The binder covers a sheet face of the ubiquitin-like domain of DNA damage-inducible protein 1 from Neurospora crassa, along with the loops at its edges. This surface mixes hydrophobic side chains with an acidic loop and a turn rich in asparagine.

Target sequence: MQITIAIQDTTGDDQDFLSLQVFPDMTLETLRNSIQAETSHHPSTQHLYHNGNLITDNSKTLTQLNVTDGDMLALHVRETQR

The binder is an antibody Fv with heavy (HC) and light (LC) chains, each numbered sequentially. Residues without a chain label belong to the target.

Starting design: VH: QVQLVQSGAEVKKPGASVKVSCKASGYTFTDFYMHWVRQAPGQGLEYMGWINPEDGDTNYAQKFQGRVTMTRDTSISTVYMEVRRLRSDDTAVYYCATMIPNGTVWGQGTLVTVSS VL: DIVMTQSPSSLSASVGDRVTITCRASQNIRSRLHWYQHEPGKAPKLLIYAASYLMGGVTSRFSGSGSGTDFTLTISTLQPEDFATYYCLQSYSRPRTFGGGTKVDIK

Folding the sequences together gives this model.
């Protein structure tokens, strides 16, 4: 399935987009590794949101996180301590 | 699930101030900017500015600098927008909105009428 | 401020028509352009994000194209629910600015 990662800075300006081909049974950990491969952002700096809610459980599949074909996720890149 | 609920309509006289609230639910309030937009009768949409709920940082369109103040209360997931020194041409519907991928959520709008 | 110029300001069309609306930016905004549908009495609805990304739940009759300064919203087969005012919004430079709007009326 195809998803889009909207890469947002802390202000919501200068957004960028990354289209990814993913599998429904792919884990969030694997998704973070794919994002790292495309963007060079370390998984520990990746704050991912689905429908405005932070997703954190790296062992869950995209299906378990309710991510579907054509979905857009927000990516905020920052230090993990906040 | 994501919802923005605004305070009710207001009638004000020229020179007064108005403060509109916008209560957020269903998403991580601090992590997405809140935007304010207005529409005067018979006019297009006009962007007013944004607030970052995390730290309270703001940015106002030049037209509103010095007259508009946006604040937030993170304990109740609420943003406030205040317009001071109201004029008759400030009569408009005021909207709060948040830009969340997979959906943009707008408040229901708040009519502010400025008349003598 | 970046000026967004929409064309046309209004148009009349029939159900089934193909409708094309354009938006021109006063400077290069890459793909930081969004399309909104607005019916009076309702909140605006985001249709197209970042020039060409169709929002979830929006019918595929809508499409967006363009980058840089020239952008297009297309409605392939106009339906009764599509009679509204359409706005572009740029988010490249502060402040964000709307185009003047395009009112689509029934012929």
């Amino acid at each position: 399935m195809q998803i889009t990662i909207a890469i947002q800075d802390t202000t919501g300006d200068d957004q960028d987009f990354l289209s990814l081909q993913v599998f429904p049974d792919m884990t969030l950990e694997t998704l973070r590794n794919s994002i790292q491969a495309e963007t060079s952002h370390h998984p520990s700096t990746q704050h991912l949101y689905h429908n405005g809610n932070l997703i954190t459980d790296n062992s869950k599949t995209l299906t378990q996180l309710n991510v579907t074909d054509g979905d857009m996720l927000a990516l905020h890149v920052r230090e993990t301590q906040r | 699930q994501v919802q923005l609920v605004q305070s009710g309509a207001e009638v004000k006289k020229p020179g007064a101030s108005v403060k509109v609230s916008c209560k957020a639910s269903g998403y991580t309030f601090t992590d997405f900017y809140m935007h304010w937009v207005r529409q005067a009768p018979g006019q297009g949409l006009e962007y007013m500015g944004w607030i970052n709920p995390e730290d309270g940082d703001t940015n106002y369109a030049q037209k509103f600098q010095g007259r508009v103040t946006m604040t937030r209360d993170t304990s109740i997931s609420t943003v406030y927008m205040e317009v001071r020194r109201l004029r008759s041409d400030d009569t408009a519907v005021y909207y709060c909105a948040t830009m969340i991928p997979n959906g943009t959520v707008w408040g229901q709008g708040t009519l502010v009428t400025v008349s003598s | 401020d970046i000026v967004m110029t929409q064309s046309p300001s209004s148009l009349s069309a029939s159900v089934g028509d193909r409708v094309t609306i354009t938006c021109r930016a006063s400077q290069n905004i890459r793909s930081r352009l969004h399309w909104y549908q607005h019916e009076p009495g309702k909140a605006p609805k985001l249709l197209i994000y970042a020039a060409s990304y169709l929002m979830g739940g929006v019918t595929s009759r809508f499409s967006g194209s363009g980058s840089g300064t020239d952008f297009t919203l297309t409605i392939s087969t106009l339906q009764p629910e599509d009679f509204a005012t359409y706005y572009c919004l740029q988010s490249y430079s502060r402040p964000r600015t709307f185009g003047g709007g395009t009112k689509v009326d029934i012929k």

All structures and effects on binding are computed predictions, not measurements. Each mutant is built on and compared with the current lead, initially the starting design.

The first mutant is LC R32F+Y53N. LC Arg32, in CDR-L1, lies against Asp14 and Gln15 and hydrogen-bonds to the Gln15 backbone, while LC Tyr53, in CDR-L2, grazes Phe17 and Ser19. The variant shows far poorer predicted binding, with no reliable bound structure. Phenylalanine cannot donate arginine's hydrogen bond, but either mutation could be responsible.

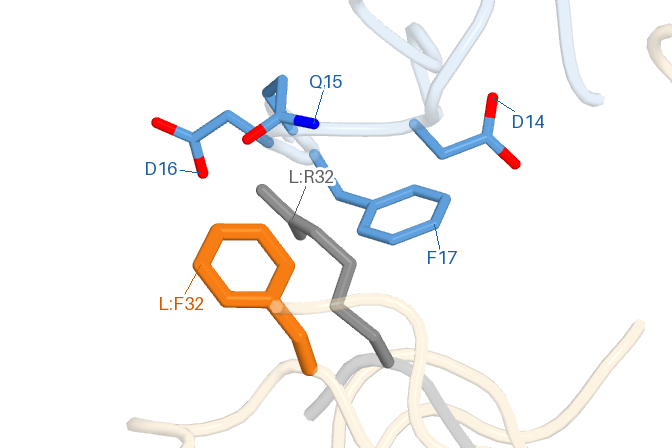
LC R32F near Asp14, Gln15 and Phe17, with the old side chain gray, the new one orange and target residues blue. The close-ups each come from a single predicted structure, whose polar contacts are dashed; a bond that most other predictions lack is treated as absent in the text.

HC D31N alters a CDR-H1 aspartate that rests on Tyr49, hydrogen-bonds to it and forms a salt bridge with Arg78. The mutation likely makes the Fv a much looser binder, and no dependable complex emerges. Asparagine has a similar shape but is neutral, suggesting that negative charge matters here.

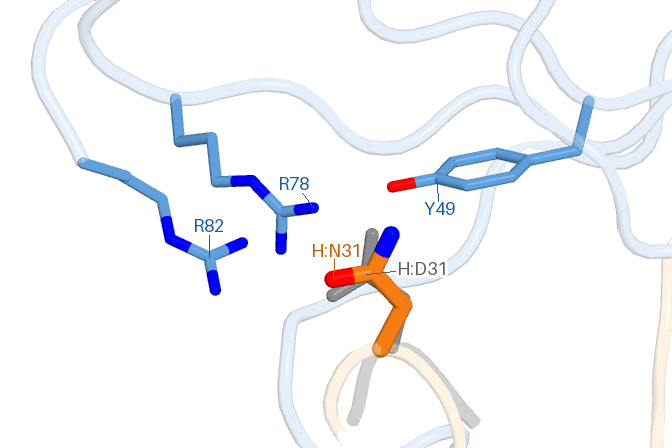
HC D31N overlaid on the lead's pose near Tyr49, Arg78 and Arg82.

HC Y33L replaces a CDR-H1 tyrosine that touches Thr10 and Thr11 and hydrogen-bonds to their backbone. According to the prediction, it makes the binder better at holding the target, and this mutant becomes the current lead. Leucine keeps only the packing against Thr11. A compact nonpolar side chain may fit this loop well enough to outweigh the lost hydrogen bonds.

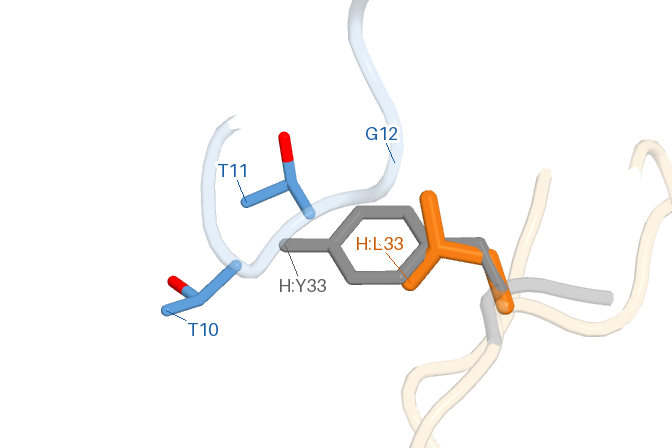
HC Y33L beside Thr10, Thr11 and Gly12.

HC D31M+F32M changes adjacent CDR-H1 positions. HC Asp31 contacts Tyr49 and now pairs with Arg82, while HC Phe32 nestles among Tyr49, Gly52, Ala74 and His76. The variant shows much poorer modelled binding and cannot be placed with confidence. Losing the charge, the flat ring or both could explain this.

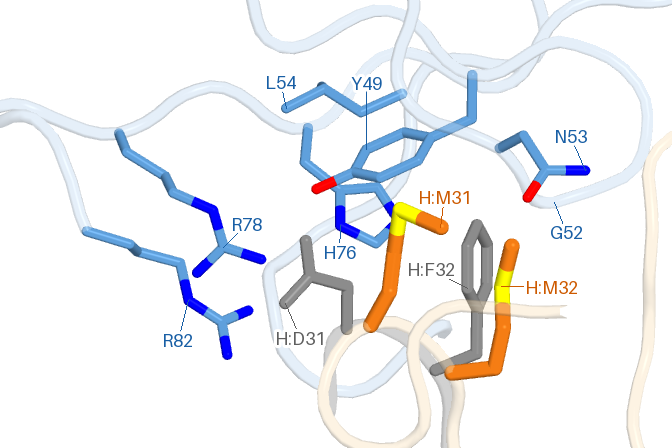
HC D31M+F32M overlaid on the lead's pose near Tyr49, Gly52, His76 and Arg82.

HC Y27F + LC R96S involves both chains. HC Tyr27, in CDR-H1, leans on Gly52, and LC Arg96, in CDR-L3, forms a salt bridge with Asp13 and a hydrogen bond to the Gly12 backbone. The pair likely gives a far looser binder, with no credible pose. Removing arginine from the acidic loop is the more drastic change, though its effect is not isolated.

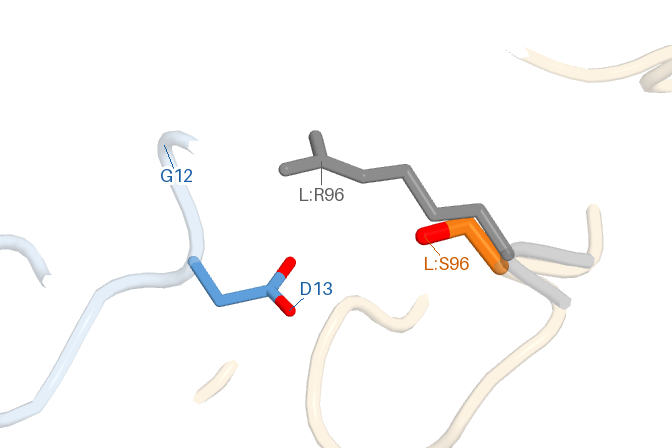
LC R96S overlaid on the lead's pose near Gly12 and Asp13.

HC N52G removes a CDR-H2 side chain that has no persistent contact with the target. According to the prediction, the binder becomes much worse at holding the target, and its placement is uncertain. Contacts do not explain this, although glycine may make the loop too flexible.

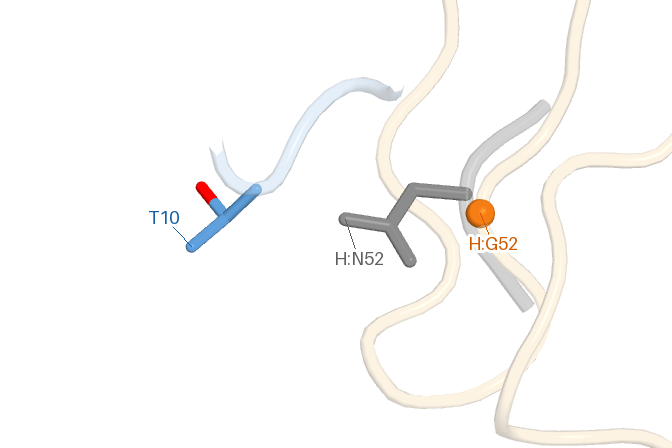
HC N52G overlaid on the lead's pose near Thr10.

HC G103P changes a CDR-H3 glycine that only brushes Asn51. The variant shows essentially unchanged predicted binding and is not kept. Proline meets Gly52, and HC Asn102 gains hydrogen bonds to the Asn51 and Gly52 backbone. These gains may be offset because HC Phe32, HC Ile100 and HC Pro101 lose contact with Ala74, Gly52 and Ala6, respectively.

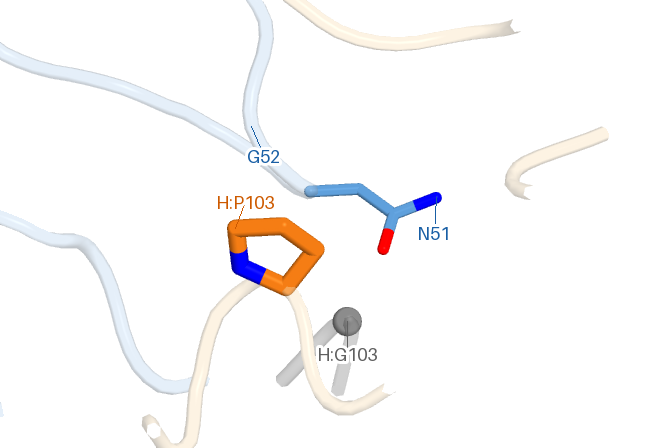
HC G103P beside Asn51 and Gly52.

HC G103S puts serine at the same site on the fringe of Asn51. It likely makes the Fv a tighter binder, and it is carried forward. Serine settles against Asn51, apparently adding contact without the rearrangement that accompanies proline.

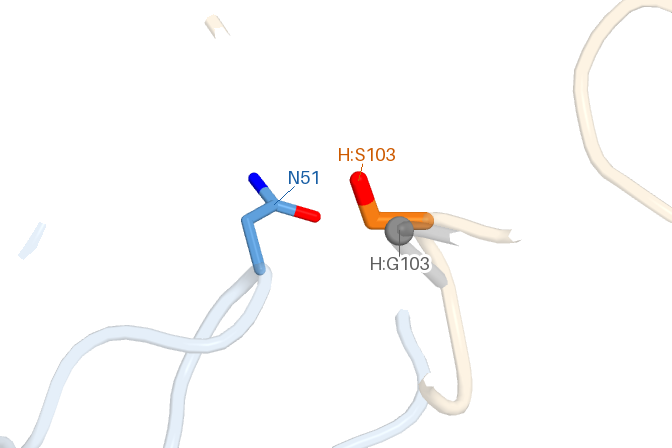
HC G103S beside Asn51.

HC L33Y restores tyrosine where leucine now touches Thr11 and Gly12. According to the prediction, it makes the binder worse at holding the target, so leucine stays. The hydrogen bonds to the Thr10 and Thr11 backbone return, but LC Arg94 loses its salt bridge with Asp13. The larger ring may hold this loop in a less favorable position.

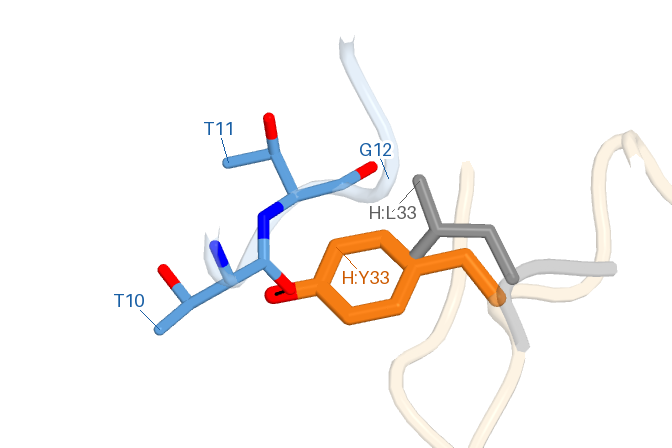
HC L33Y beside Thr10, Thr11 and Gly12.

HC Y27Q+F32N exchanges two CDR-H1 aromatics for amides. Both rings touch Gly52, and HC Phe32 also meets Tyr49, Ala74 and His76. The variant shows far poorer computed binding and yields no trustworthy complex. Polar side chains probably cover this patch badly, but the two effects cannot be separated.

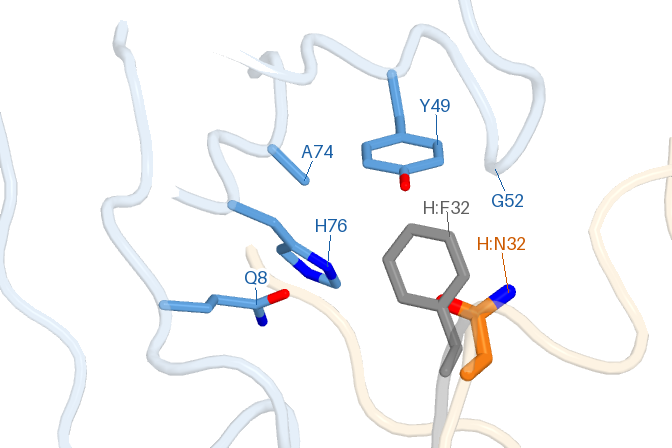
HC F32N overlaid on the lead's pose near Tyr49, Gly52, Ala74 and His76.

HC I100Y enlarges a CDR-H3 residue that rests on Gly52. It likely makes the Fv a much looser binder than the current lead. The tyrosine merely skims Gln8. LC Tyr49 gains contact with Asp14, but HC Thr28 loses a hydrogen bond to Gly52, HC Phe32 leaves Ala74 and HC Pro101 leaves Gln8. In this loop context, the ring seems to unsettle its neighbors without finding a seat.

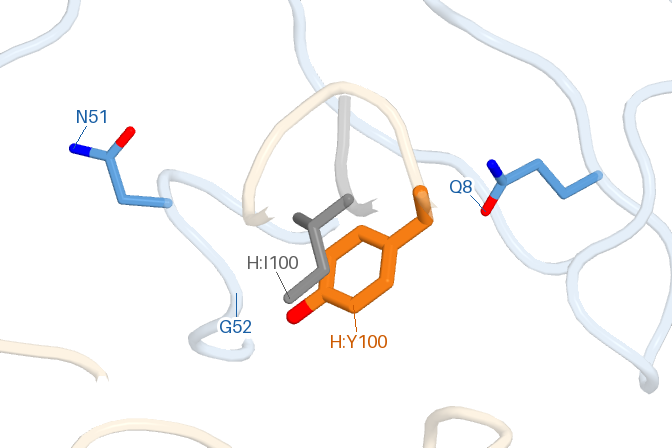
HC I100Y near Gln8, Asn51 and Gly52.

LC Y49V shortens a framework residue lying against Phe17 and Met72. According to the prediction, the binder is no better or worse at holding the target, and the lead stands. Valine keeps both contacts, so a smaller hydrophobic group appears sufficient. Elsewhere, HC Glu54 parts from Arg82, LC Tyr53 from Met72 and LC Arg94 from Thr11, at no evident net cost.

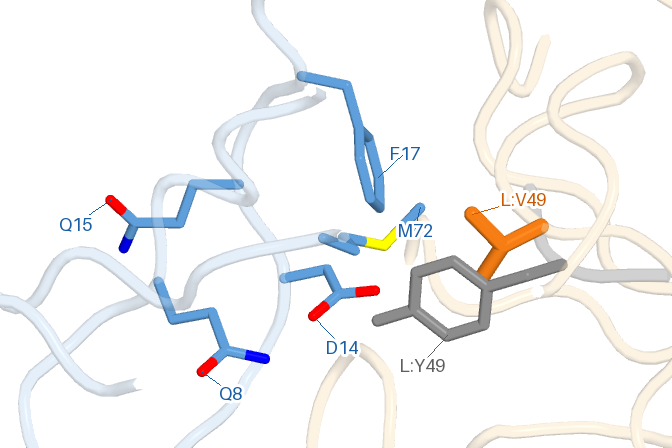
LC Y49V near Phe17 and Met72.

HC F32Y adds a hydroxyl to the ring enclosed by Tyr49, Gly52, Ala74 and His76. The variant shows much poorer predicted binding, and no convincing pose is found. The site probably lacks room or a hydrogen-bonding partner for the hydroxyl, which together with the earlier mutants suggests a close fit to phenylalanine.

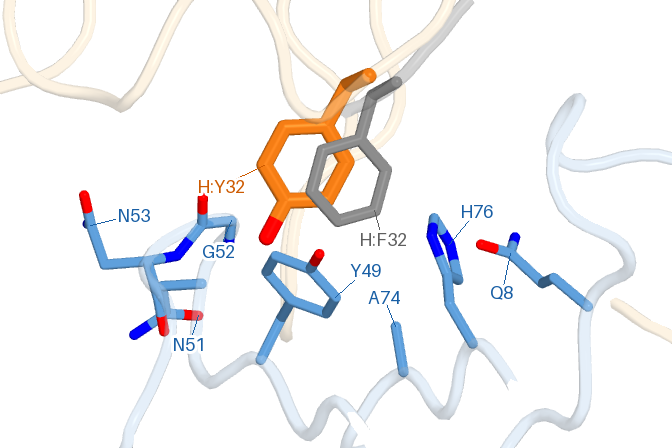
HC F32Y overlaid on the lead's pose near Tyr49, Gly52, Ala74 and His76.

HC I100Y+S103L changes the CDR-H3 residues that touch Gly52 and Asn51, respectively. The pair likely makes the Fv a far tighter binder, and it becomes the current lead. HC Tyr100 now lies across Ala6, Met72, Leu73 and Ala74 and hydrogen-bonds to the Asn51 and Gly52 backbone. HC Pro101 moves from Ala6 and Gln8 to Phe17, and HC Glu54 loses its salt bridge with Arg82. HC Leu103 has no lasting target contact. Since the tyrosine alone is strongly unfavorable, leucine may reshape the loop so that the ring can reach the sheet, although HC S103L is not tested by itself.

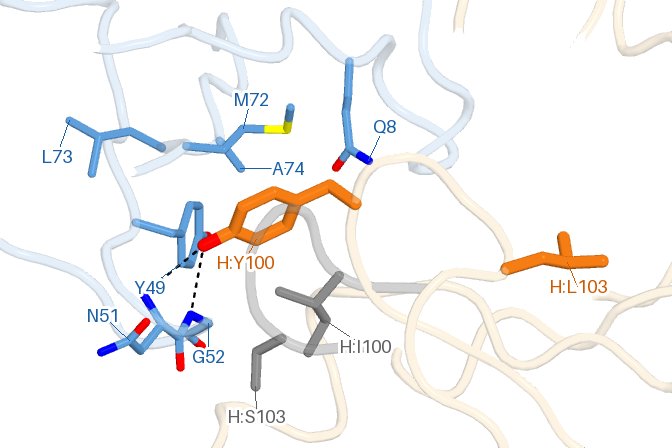
HC I100Y+S103L near Asn51, Gly52, Met72, Leu73 and Ala74.

HC F32Q+Y100G removes the ring set among Tyr49, Gly52, Ala74 and His76, and the one spanning Ala6, Met72, Leu73 and Ala74. According to the prediction, the binder becomes far worse at holding the target, with no well-defined complex. Much of the hydrophobic contact is probably lost, though each mutation's share is unknown.

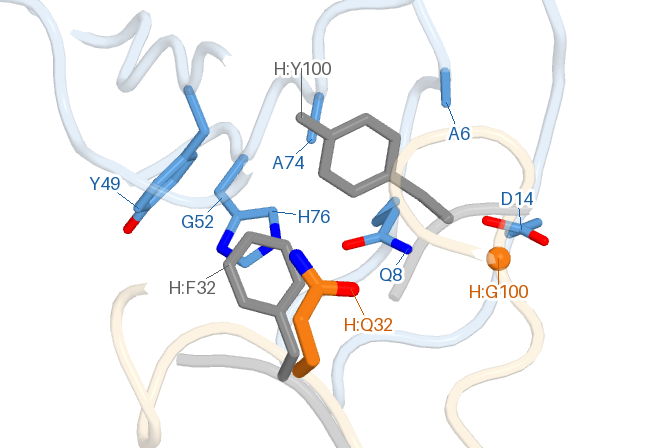
HC F32Q+Y100G overlaid on the lead's pose near Ala6, Tyr49, Ala74 and His76.

The best design overall carries HC Y33L+I100Y+G103L relative to the start. Its modelled interface is confident, and its predicted binding is far better than that of the starting design.

Final design: VH: QVQLVQSGAEVKKPGASVKVSCKASGYTFTDFLMHWVRQAPGQGLEYMGWINPEDGDTNYAQKFQGRVTMTRDTSISTVYMEVRRLRSDDTAVYYCATMYPNLTVWGQGTLVTVSS VL: DIVMTQSPSSLSASVGDRVTITCRASQNIRSRLHWYQHEPGKAPKLLIYAASYLMGGVTSRFSGSGSGTDFTLTISTLQPEDFATYYCLQSYSRPRTFGGGTKVDIK

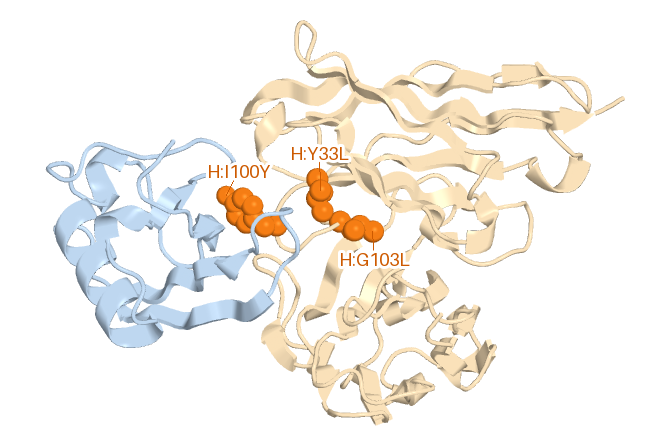
The final complex, with the target pale blue, the binder pale orange and side chains that differ from the start as orange spheres.

The predictions favor aromatic cover of the sheet and the Asn51–Gly52 turn, supplied by phenylalanine at HC 32 and tyrosine at HC 100, the latter only alongside HC Leu103. Leucine is preferred to tyrosine at HC 33, against Thr11 and Gly12, while either tyrosine or valine at LC 49 serves against Phe17 and Met72. Aspartate is favored at HC 31, even though it retains only its Tyr49 contacts in the final model. The acidic loop appears to suit arginines, with LC Arg94 and LC Arg96 pairing with Asp13 and LC Arg32 bonding to the Asp14 backbone, although none is mutated alone. The predictions argue against neutralizing HC Asp31, adding a hydroxyl to HC Phe32, placing glycine at HC 52 or enlarging HC 100 without the accompanying loop change.